# Editing a nanobody against a nucleotidyl transferase domain protein

The target is a polymerase nucleotidyl transferase domain-containing protein from Alphaproteobacteria.

Target sequence: MYRTLARRKADAAESRQAAVVALSARLHAFARERGGRFLLYGSAARGTMRHDSDVDLLLDFPPEVEADAWRFAEDLCTASGIESDILPLAWCTPAFAERILPQAMVLG

Starting nanobody (VHH): QLQLVESGGGLVQAGGSMRLSCAASGSIGTYYMGWHRQAPGKQRELVAAINSKGTNYDDSVKGRFTISRDNTKNTVYLQMNSLKVEDTAVYYCARLDKKLRNIVYWGQGTQVTVSS

The target's site combines a helical face bearing Glu66, Ala67, Trp70, Arg71 and Glu74 with a stretch from Leu87 to Ala95, which runs from a strand through a loop containing Trp91 into another helix.

All structures and binding outcomes here come from computation, not measurement. Residues are numbered sequentially along each chain, without an antibody numbering scheme. Each round edits the baseline, meaning the best design so far.

## Round 1

Problem: What does Ala49Tyr, in the binder's CDR2, do?

Solution: The modelled interaction gets weaker, so the baseline stays. Ala49 only grazes target Trp91, and the tyrosine variant cannot be placed reliably on the target. There may be too little room here for an aromatic ring.

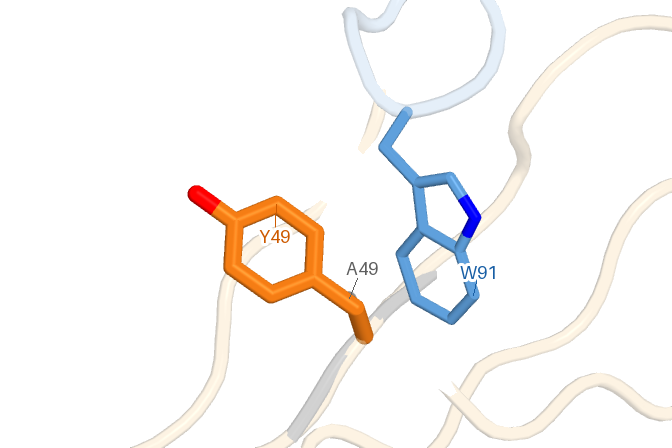
Ala49Tyr is overlaid on the baseline pose, with the old side chain in gray, the new one in orange and target Trp91 in blue. Here and below, any dashes link polar atoms that lie close in one sampled model; a bond that most other predictions lack is treated as absent in the text.

## Round 2

Problem: How does the binder fare with Arg101Tyr in CDR3?

Solution: It is expected to be a weaker binder, and the edit is dropped. Arg101 forms salt bridges with target Glu74 and Asp75 while lying against the similarly charged Arg71. Tyrosine cannot form those bridges, but without a dependable pose the cause of the setback in this sequence is uncertain.

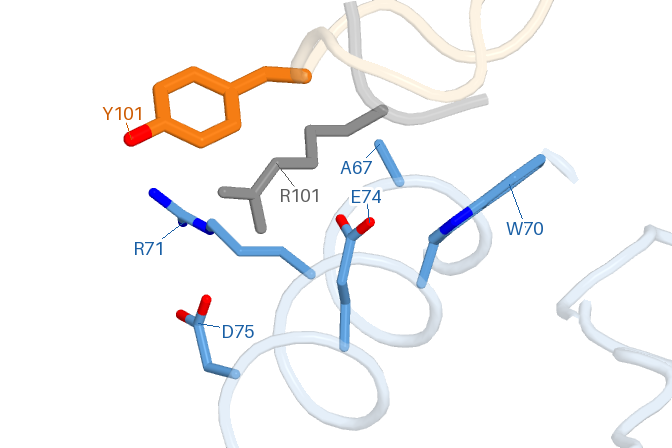
Arg101Tyr is shown with target Ala67, Trp70, Arg71, Glu74 and Asp75.

## Round 3

Problem: What follows from Asn102Gly in CDR3?

Solution: The modelled interaction gets stronger, and this becomes the baseline. Asn102 hydrogen-bonds to target Glu66 and rests against Trp70, whereas glycine hardly reaches either. Meanwhile, binder Arg101 gains contact with target Trp70. Glycine's small size or backbone freedom may let the loop settle better, outweighing the lost bond.

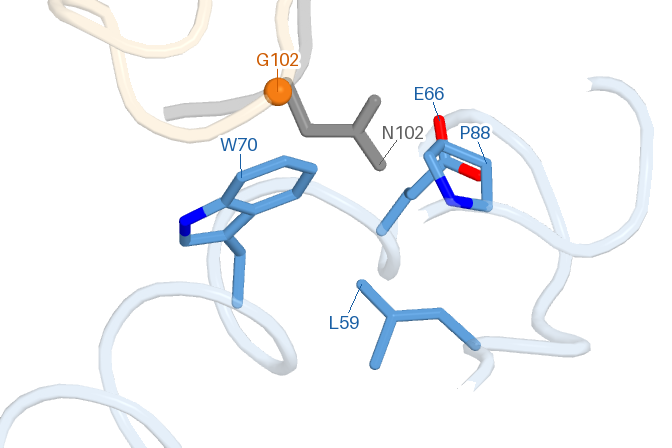
Asn102Gly is shown with target Leu59, Glu66, Trp70 and Pro88.

## Round 4

Problem: What is the effect of Gly34Leu in CDR1?

Solution: A much weaker binder is expected, so glycine stays. Gly34 lies just within reach of target Trp91, and leucine leaves the complex with no trustworthy arrangement. Its branched side chain probably takes space the tryptophan needs.

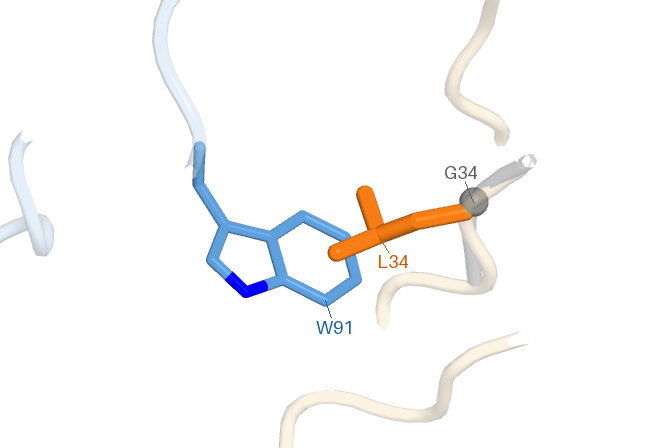
Gly34Leu is overlaid on the baseline pose beside target Trp91.

## Round 5

Problem: How does Asp58Ile in CDR2 compare with the baseline?

Solution: The modelled interaction weakens, and the edit is discarded. Asp58 sits against target Thr93 and Pro94 and hydrogen-bonds to the backbone of Ala95. Nonpolar isoleucine keeps only the Pro94 contact. Binder Glu45, Asp59 and Arg101 also lose touch with target Pro94, Ala95 and Trp70, respectively, suggesting that the bond helps position the wider interface.

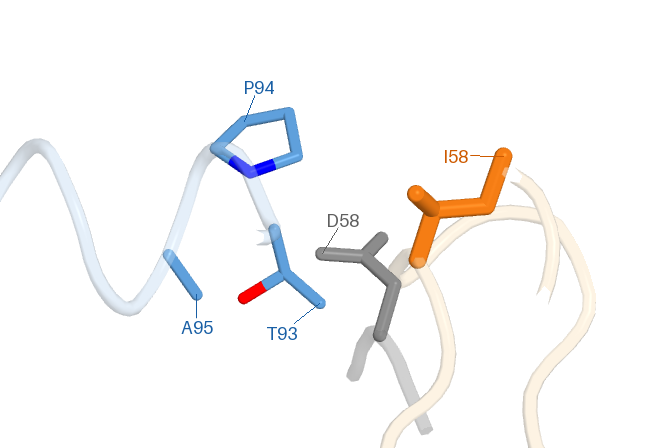
Asp58Ile appears with target Thr93, Pro94 and Ala95.

## Round 6

Problem: What happens with Tyr32Arg in CDR1?

Solution: This variant is expected to be a weaker binder and is set aside. Tyr32 lies against target Leu87 and Trp91. Arginine retains only Trp91, and binder Leu96 loses contact with target Trp70. A flexible, charged side chain seems a poorer match for this hydrophobic patch than a ring.

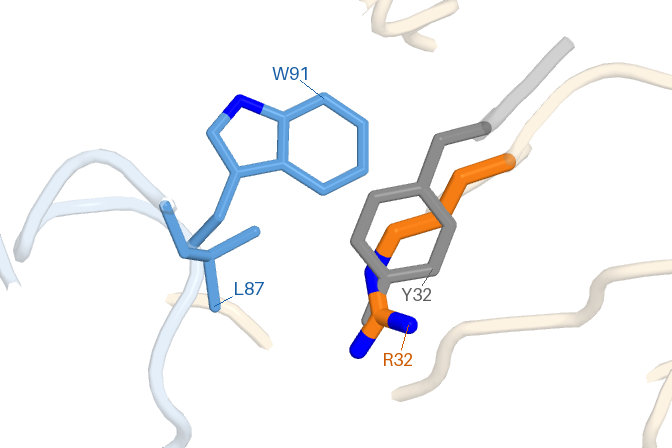
Tyr32Arg appears with target Leu87 and Trp91.

## Round 7

Problem: What does the charge reversal Lys98Glu in CDR3 do?

Solution: It weakens the modelled interaction, so lysine remains. Both side chains lean on target Trp70, but only lysine forms a salt bridge with target Asp85. Replacing that attraction with a negative charge near the aspartate is the likely cost.

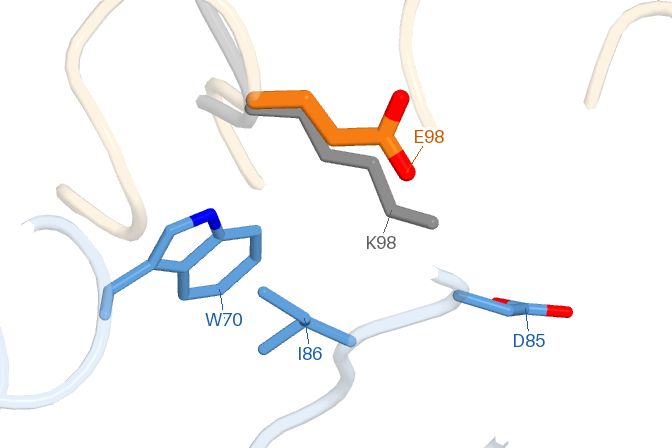
Lys98Glu is shown with target Trp70, Asp85 and Ile86.

## Round 8

Problem: How does the design respond to Arg95Trp in CDR3?

Solution: The modelled interaction gets weaker, and the baseline holds. Either residue only skims target Trp91. Elsewhere, binder His36, Glu45 and Asp58 lose their respective contacts with target Trp91, Pro94 and Thr93. The bulky ring may act indirectly, shifting how the nanobody sits.

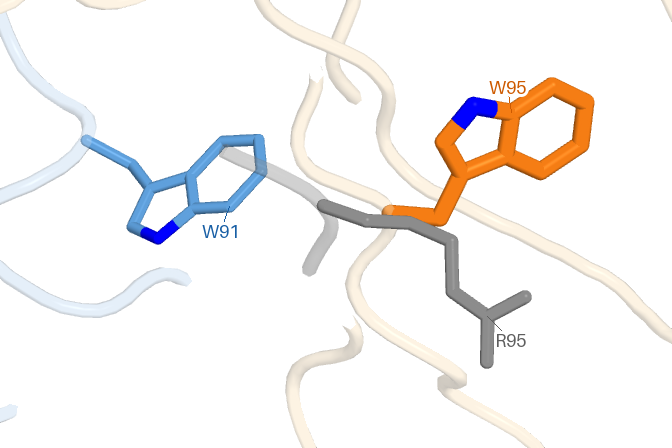
Arg95Trp is drawn with target Trp91.

## Round 9

Problem: What comes of Asp58Gly in CDR2?

Solution: The design is expected to be a far weaker binder, so aspartate is kept. No reliable pose emerges. Glycine has no side chain to bond to the backbone of target Ala95 or to cover Thr93 and Pro94. That may be why it costs more than isoleucine, which still reaches Pro94.

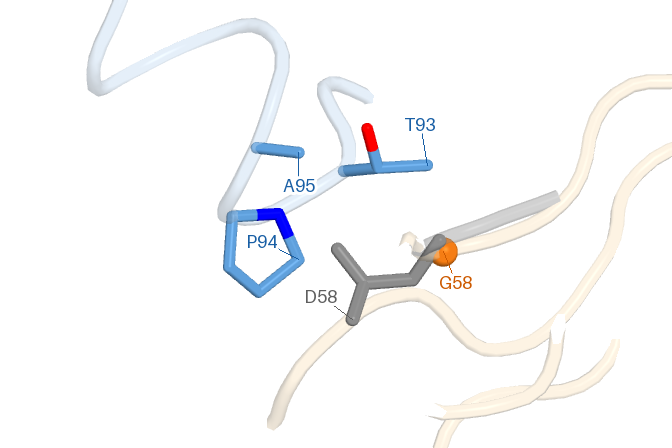
Asp58Gly is overlaid on the baseline pose with target Thr93, Pro94 and Ala95.

## Round 10

Problem: How does Gly34Ala in CDR1 fare?

Solution: The modelled interaction becomes much weaker, and Gly34 stays. Glycine's marginal contact with target Trp91 gives way to an uncertain binding arrangement. Since alanine adds just a methyl group, either space is very tight or the backbone needs glycine's flexibility.

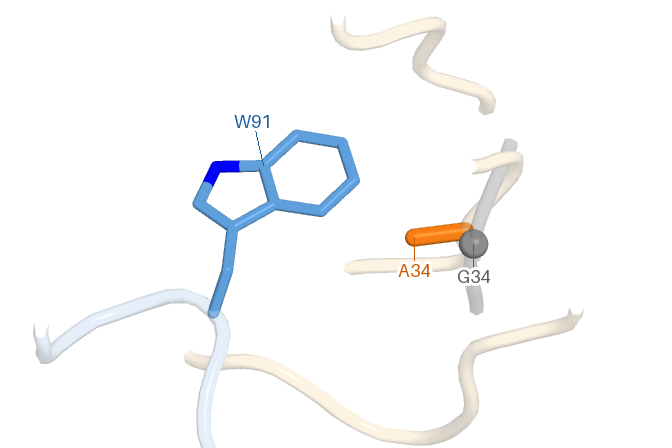
Gly34Ala is drawn with target Trp91.

## Round 11

Problem: What is the effect of Val104Leu in CDR3?

Solution: A far weaker binder is predicted, and the edit is dropped. Val104 rests against target Trp91, while the leucine variant cannot be positioned with confidence. Both residues are hydrophobic, so leucine's extra length or different branching is the probable obstacle.

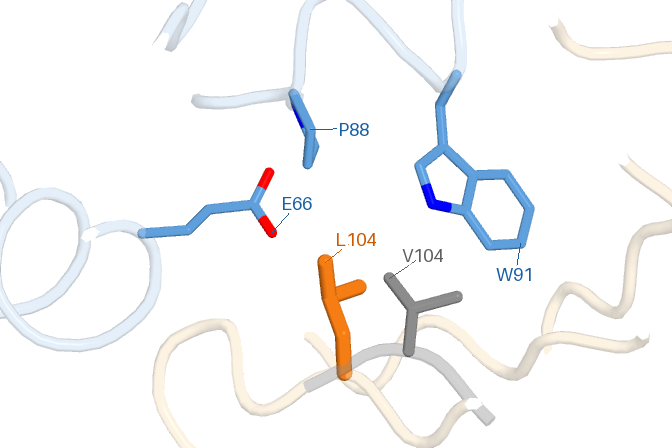
Val104Leu appears with target Glu66, Pro88 and Trp91.

## Round 12

Problem: What does Leu96Gly in CDR3 do?

Solution: It makes the modelled interaction much weaker, so leucine stays. Leu96 spans target Trp70, Pro88 and Trp91, linking the helical face to the strand and loop. Glycine yields no convincing pose, plausibly because it leaves a hollow between these hydrophobic residues.

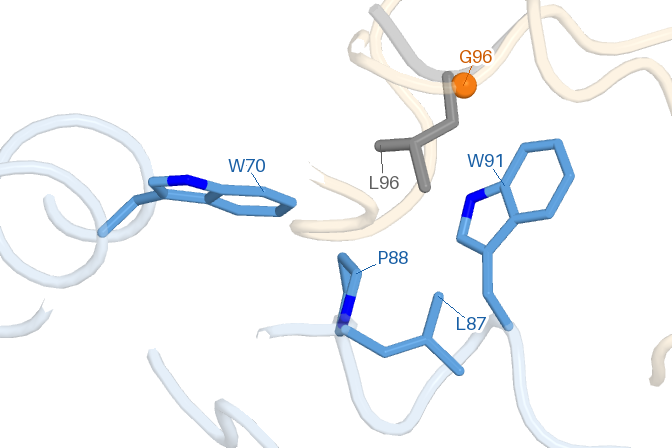
Leu96Gly is overlaid on the baseline pose with target Trp70, Leu87, Pro88 and Trp91.

## Round 13

Problem: What follows from Thr30Gly in CDR1?

Solution: The modelled interaction is essentially unchanged, and the baseline keeps Thr30. Neither residue makes lasting contact with the target, which probably explains the indifference.

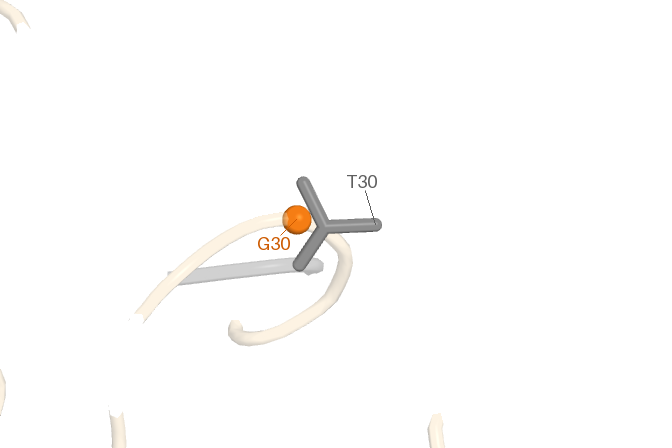
Thr30Gly is shown with no target residue near enough to draw.

## Round 14

Problem: How does Arg101Tyr in CDR3 fare on the present baseline?

Solution: The variant is expected to be a stronger binder and becomes the baseline. Tyrosine keeps arginine's contacts with target Trp70 and Arg71 and adds Ala67. It gives up the salt bridges to target Glu74 and Asp75, but also removes a positive charge beside Arg71.

The only difference from round 2 is binder Gly102, which may let the ring settle against the helix. An edit's value can depend on its neighbor.

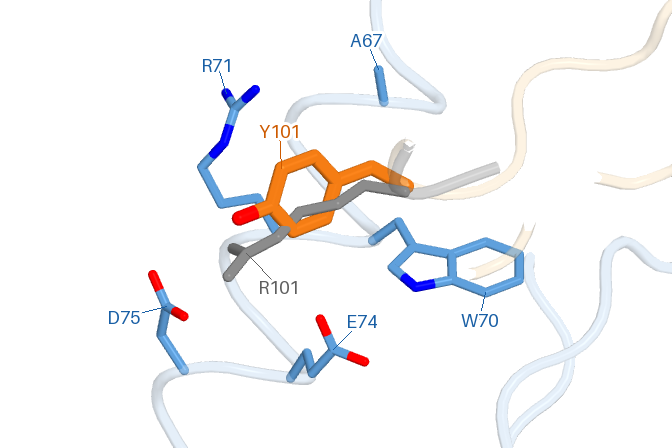
Arg101Tyr appears with target Ala67, Trp70, Arg71, Glu74 and Asp75.

## Round 15

Problem: What happens with Tyr32Asn in CDR1?

Solution: The modelled interaction gets weaker, so tyrosine remains. Like arginine earlier, asparagine contacts target Trp91 but loses Leu87. With both a long and a short polar replacement falling behind, the broad ring appears to matter for covering the patch.

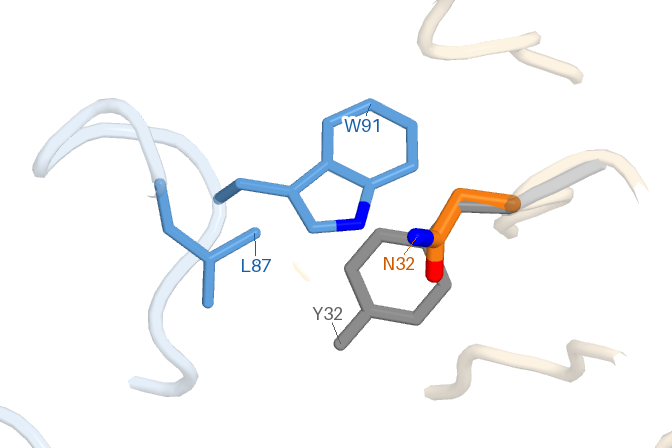
Tyr32Asn is shown with target Leu87 and Trp91.

## Round 16

Problem: How does Val104Thr in CDR3 compare with the baseline?

Solution: The modelled interaction strengthens, and the edit is carried forward. Threonine preserves valine's contact with target Trp91 and adds a hydrogen bond to it. Exchanging a methyl for a hydroxyl hardly alters the shape, so the gain probably comes from adding a bond without disturbing the fit.

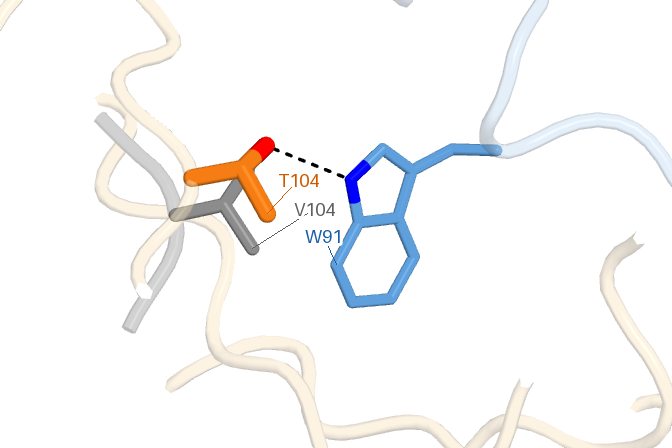
Val104Thr is drawn with target Trp91.

## Round 17

Problem: What comes of Gly34Asn in CDR1?

Solution: The result is expected to be a much weaker binder and is discarded. Glycine's faint contact with target Trp91 is again replaced by an unreliable pose. Small, large and polar substitutes all fare badly, suggesting that the difficulty is having a side chain here at all.

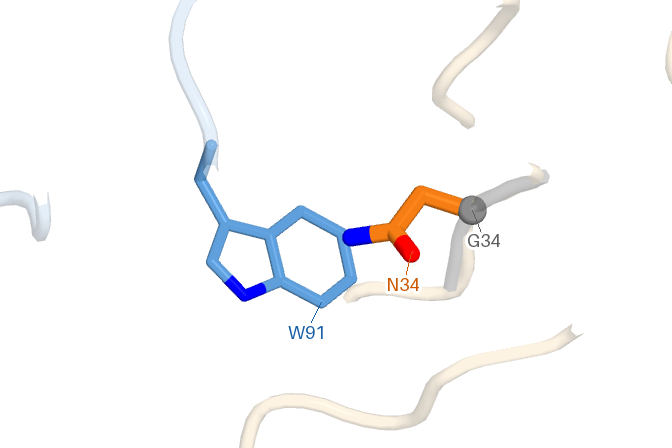
Gly34Asn is overlaid on the baseline pose beside target Trp91.

## Round 18

Problem: What does Thr104Pro in CDR3 do?

Solution: The modelled interaction weakens, so threonine stays. Proline loses the hydrogen bond to target Trp91 and only brushes that residue. It lacks a hydroxyl, and its ring may also force the backbone into a less suitable shape.

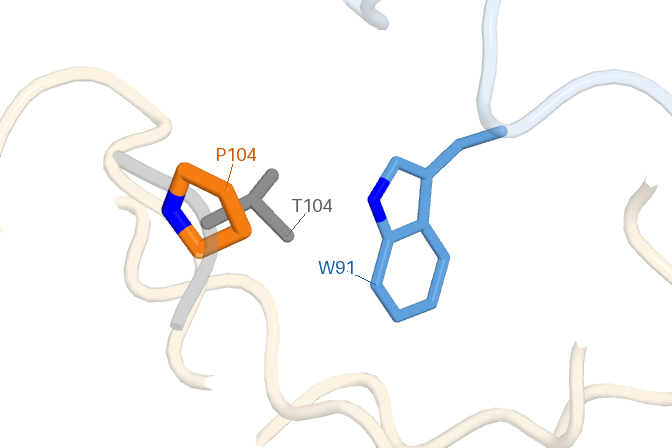
Thr104Pro is drawn with target Trp91.

## Round 19

Problem: How does the design respond to Leu96Phe in CDR3?

Solution: A weaker binder is expected, and leucine is kept. In this baseline, Leu96 contacts target Pro88 and Trp91. Phenylalanine adds Trp70 and Leu87, and binder Ala49 comes against target Trp91. These gains do not explain the outcome, though the larger ring might introduce strain.

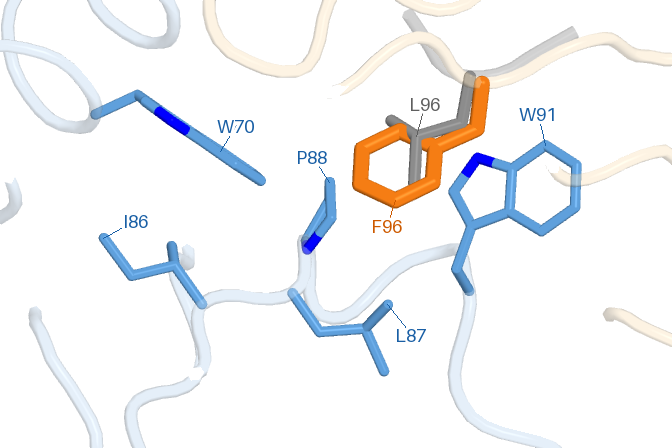
Leu96Phe appears with target Trp70, Ile86, Leu87, Pro88 and Trp91.

## The resulting design

The best design carries Arg101Tyr, Asn102Gly and Val104Thr. It is expected to be a far stronger binder than the starting nanobody, with moderate confidence in its predicted interface.

Final sequence: QLQLVESGGGLVQAGGSMRLSCAASGSIGTYYMGWHRQAPGKQRELVAAINSKGTNYDDSVKGRFTISRDNTKNTVYLQMNSLKVEDTAVYYCARLDKKLYGITYWGQGTQVTVSS

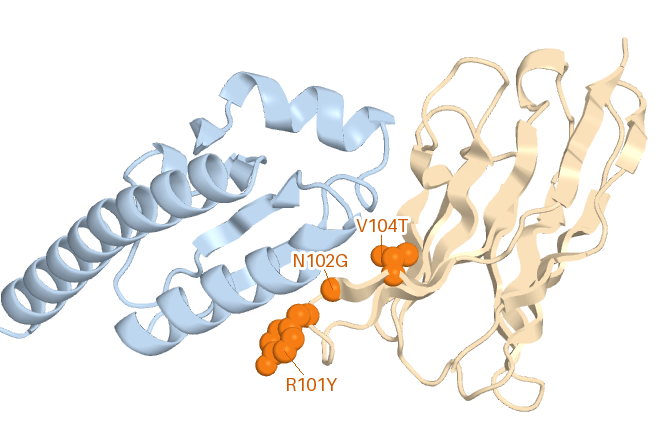
The whole final complex shows the target in pale blue and the binder in pale orange, with side chains that differ from the start as orange spheres.

## What this target wants from a binder

The predictions favor a close fit around target Trp91, supplied by binder Tyr32, His36, Leu46, Ala94, Leu96 and Thr104. Among the residues tried, they prefer an aromatic ring at 32 that also reaches target Leu87, a medium-sized hydrophobic side chain at 96, and a compact hydrogen-bonding one at 104.

Along the target's Trp70 helix, they favor a positive binder residue at 98 and tyrosine at 101, the latter when paired with glycine at 102. At the other end of the site, they favor binder Asp58 bonding to the backbone of target Ala95, with binder Glu45 and Asp59 making contacts nearby.

The predictions argue against any side chain at binder position 34, added bulk at 49, 95, 96 or 104, proline at 104, and trimming 58 or 96 to glycine. They appear to reward a well-fitted side chain more than one that simply touches more of the target.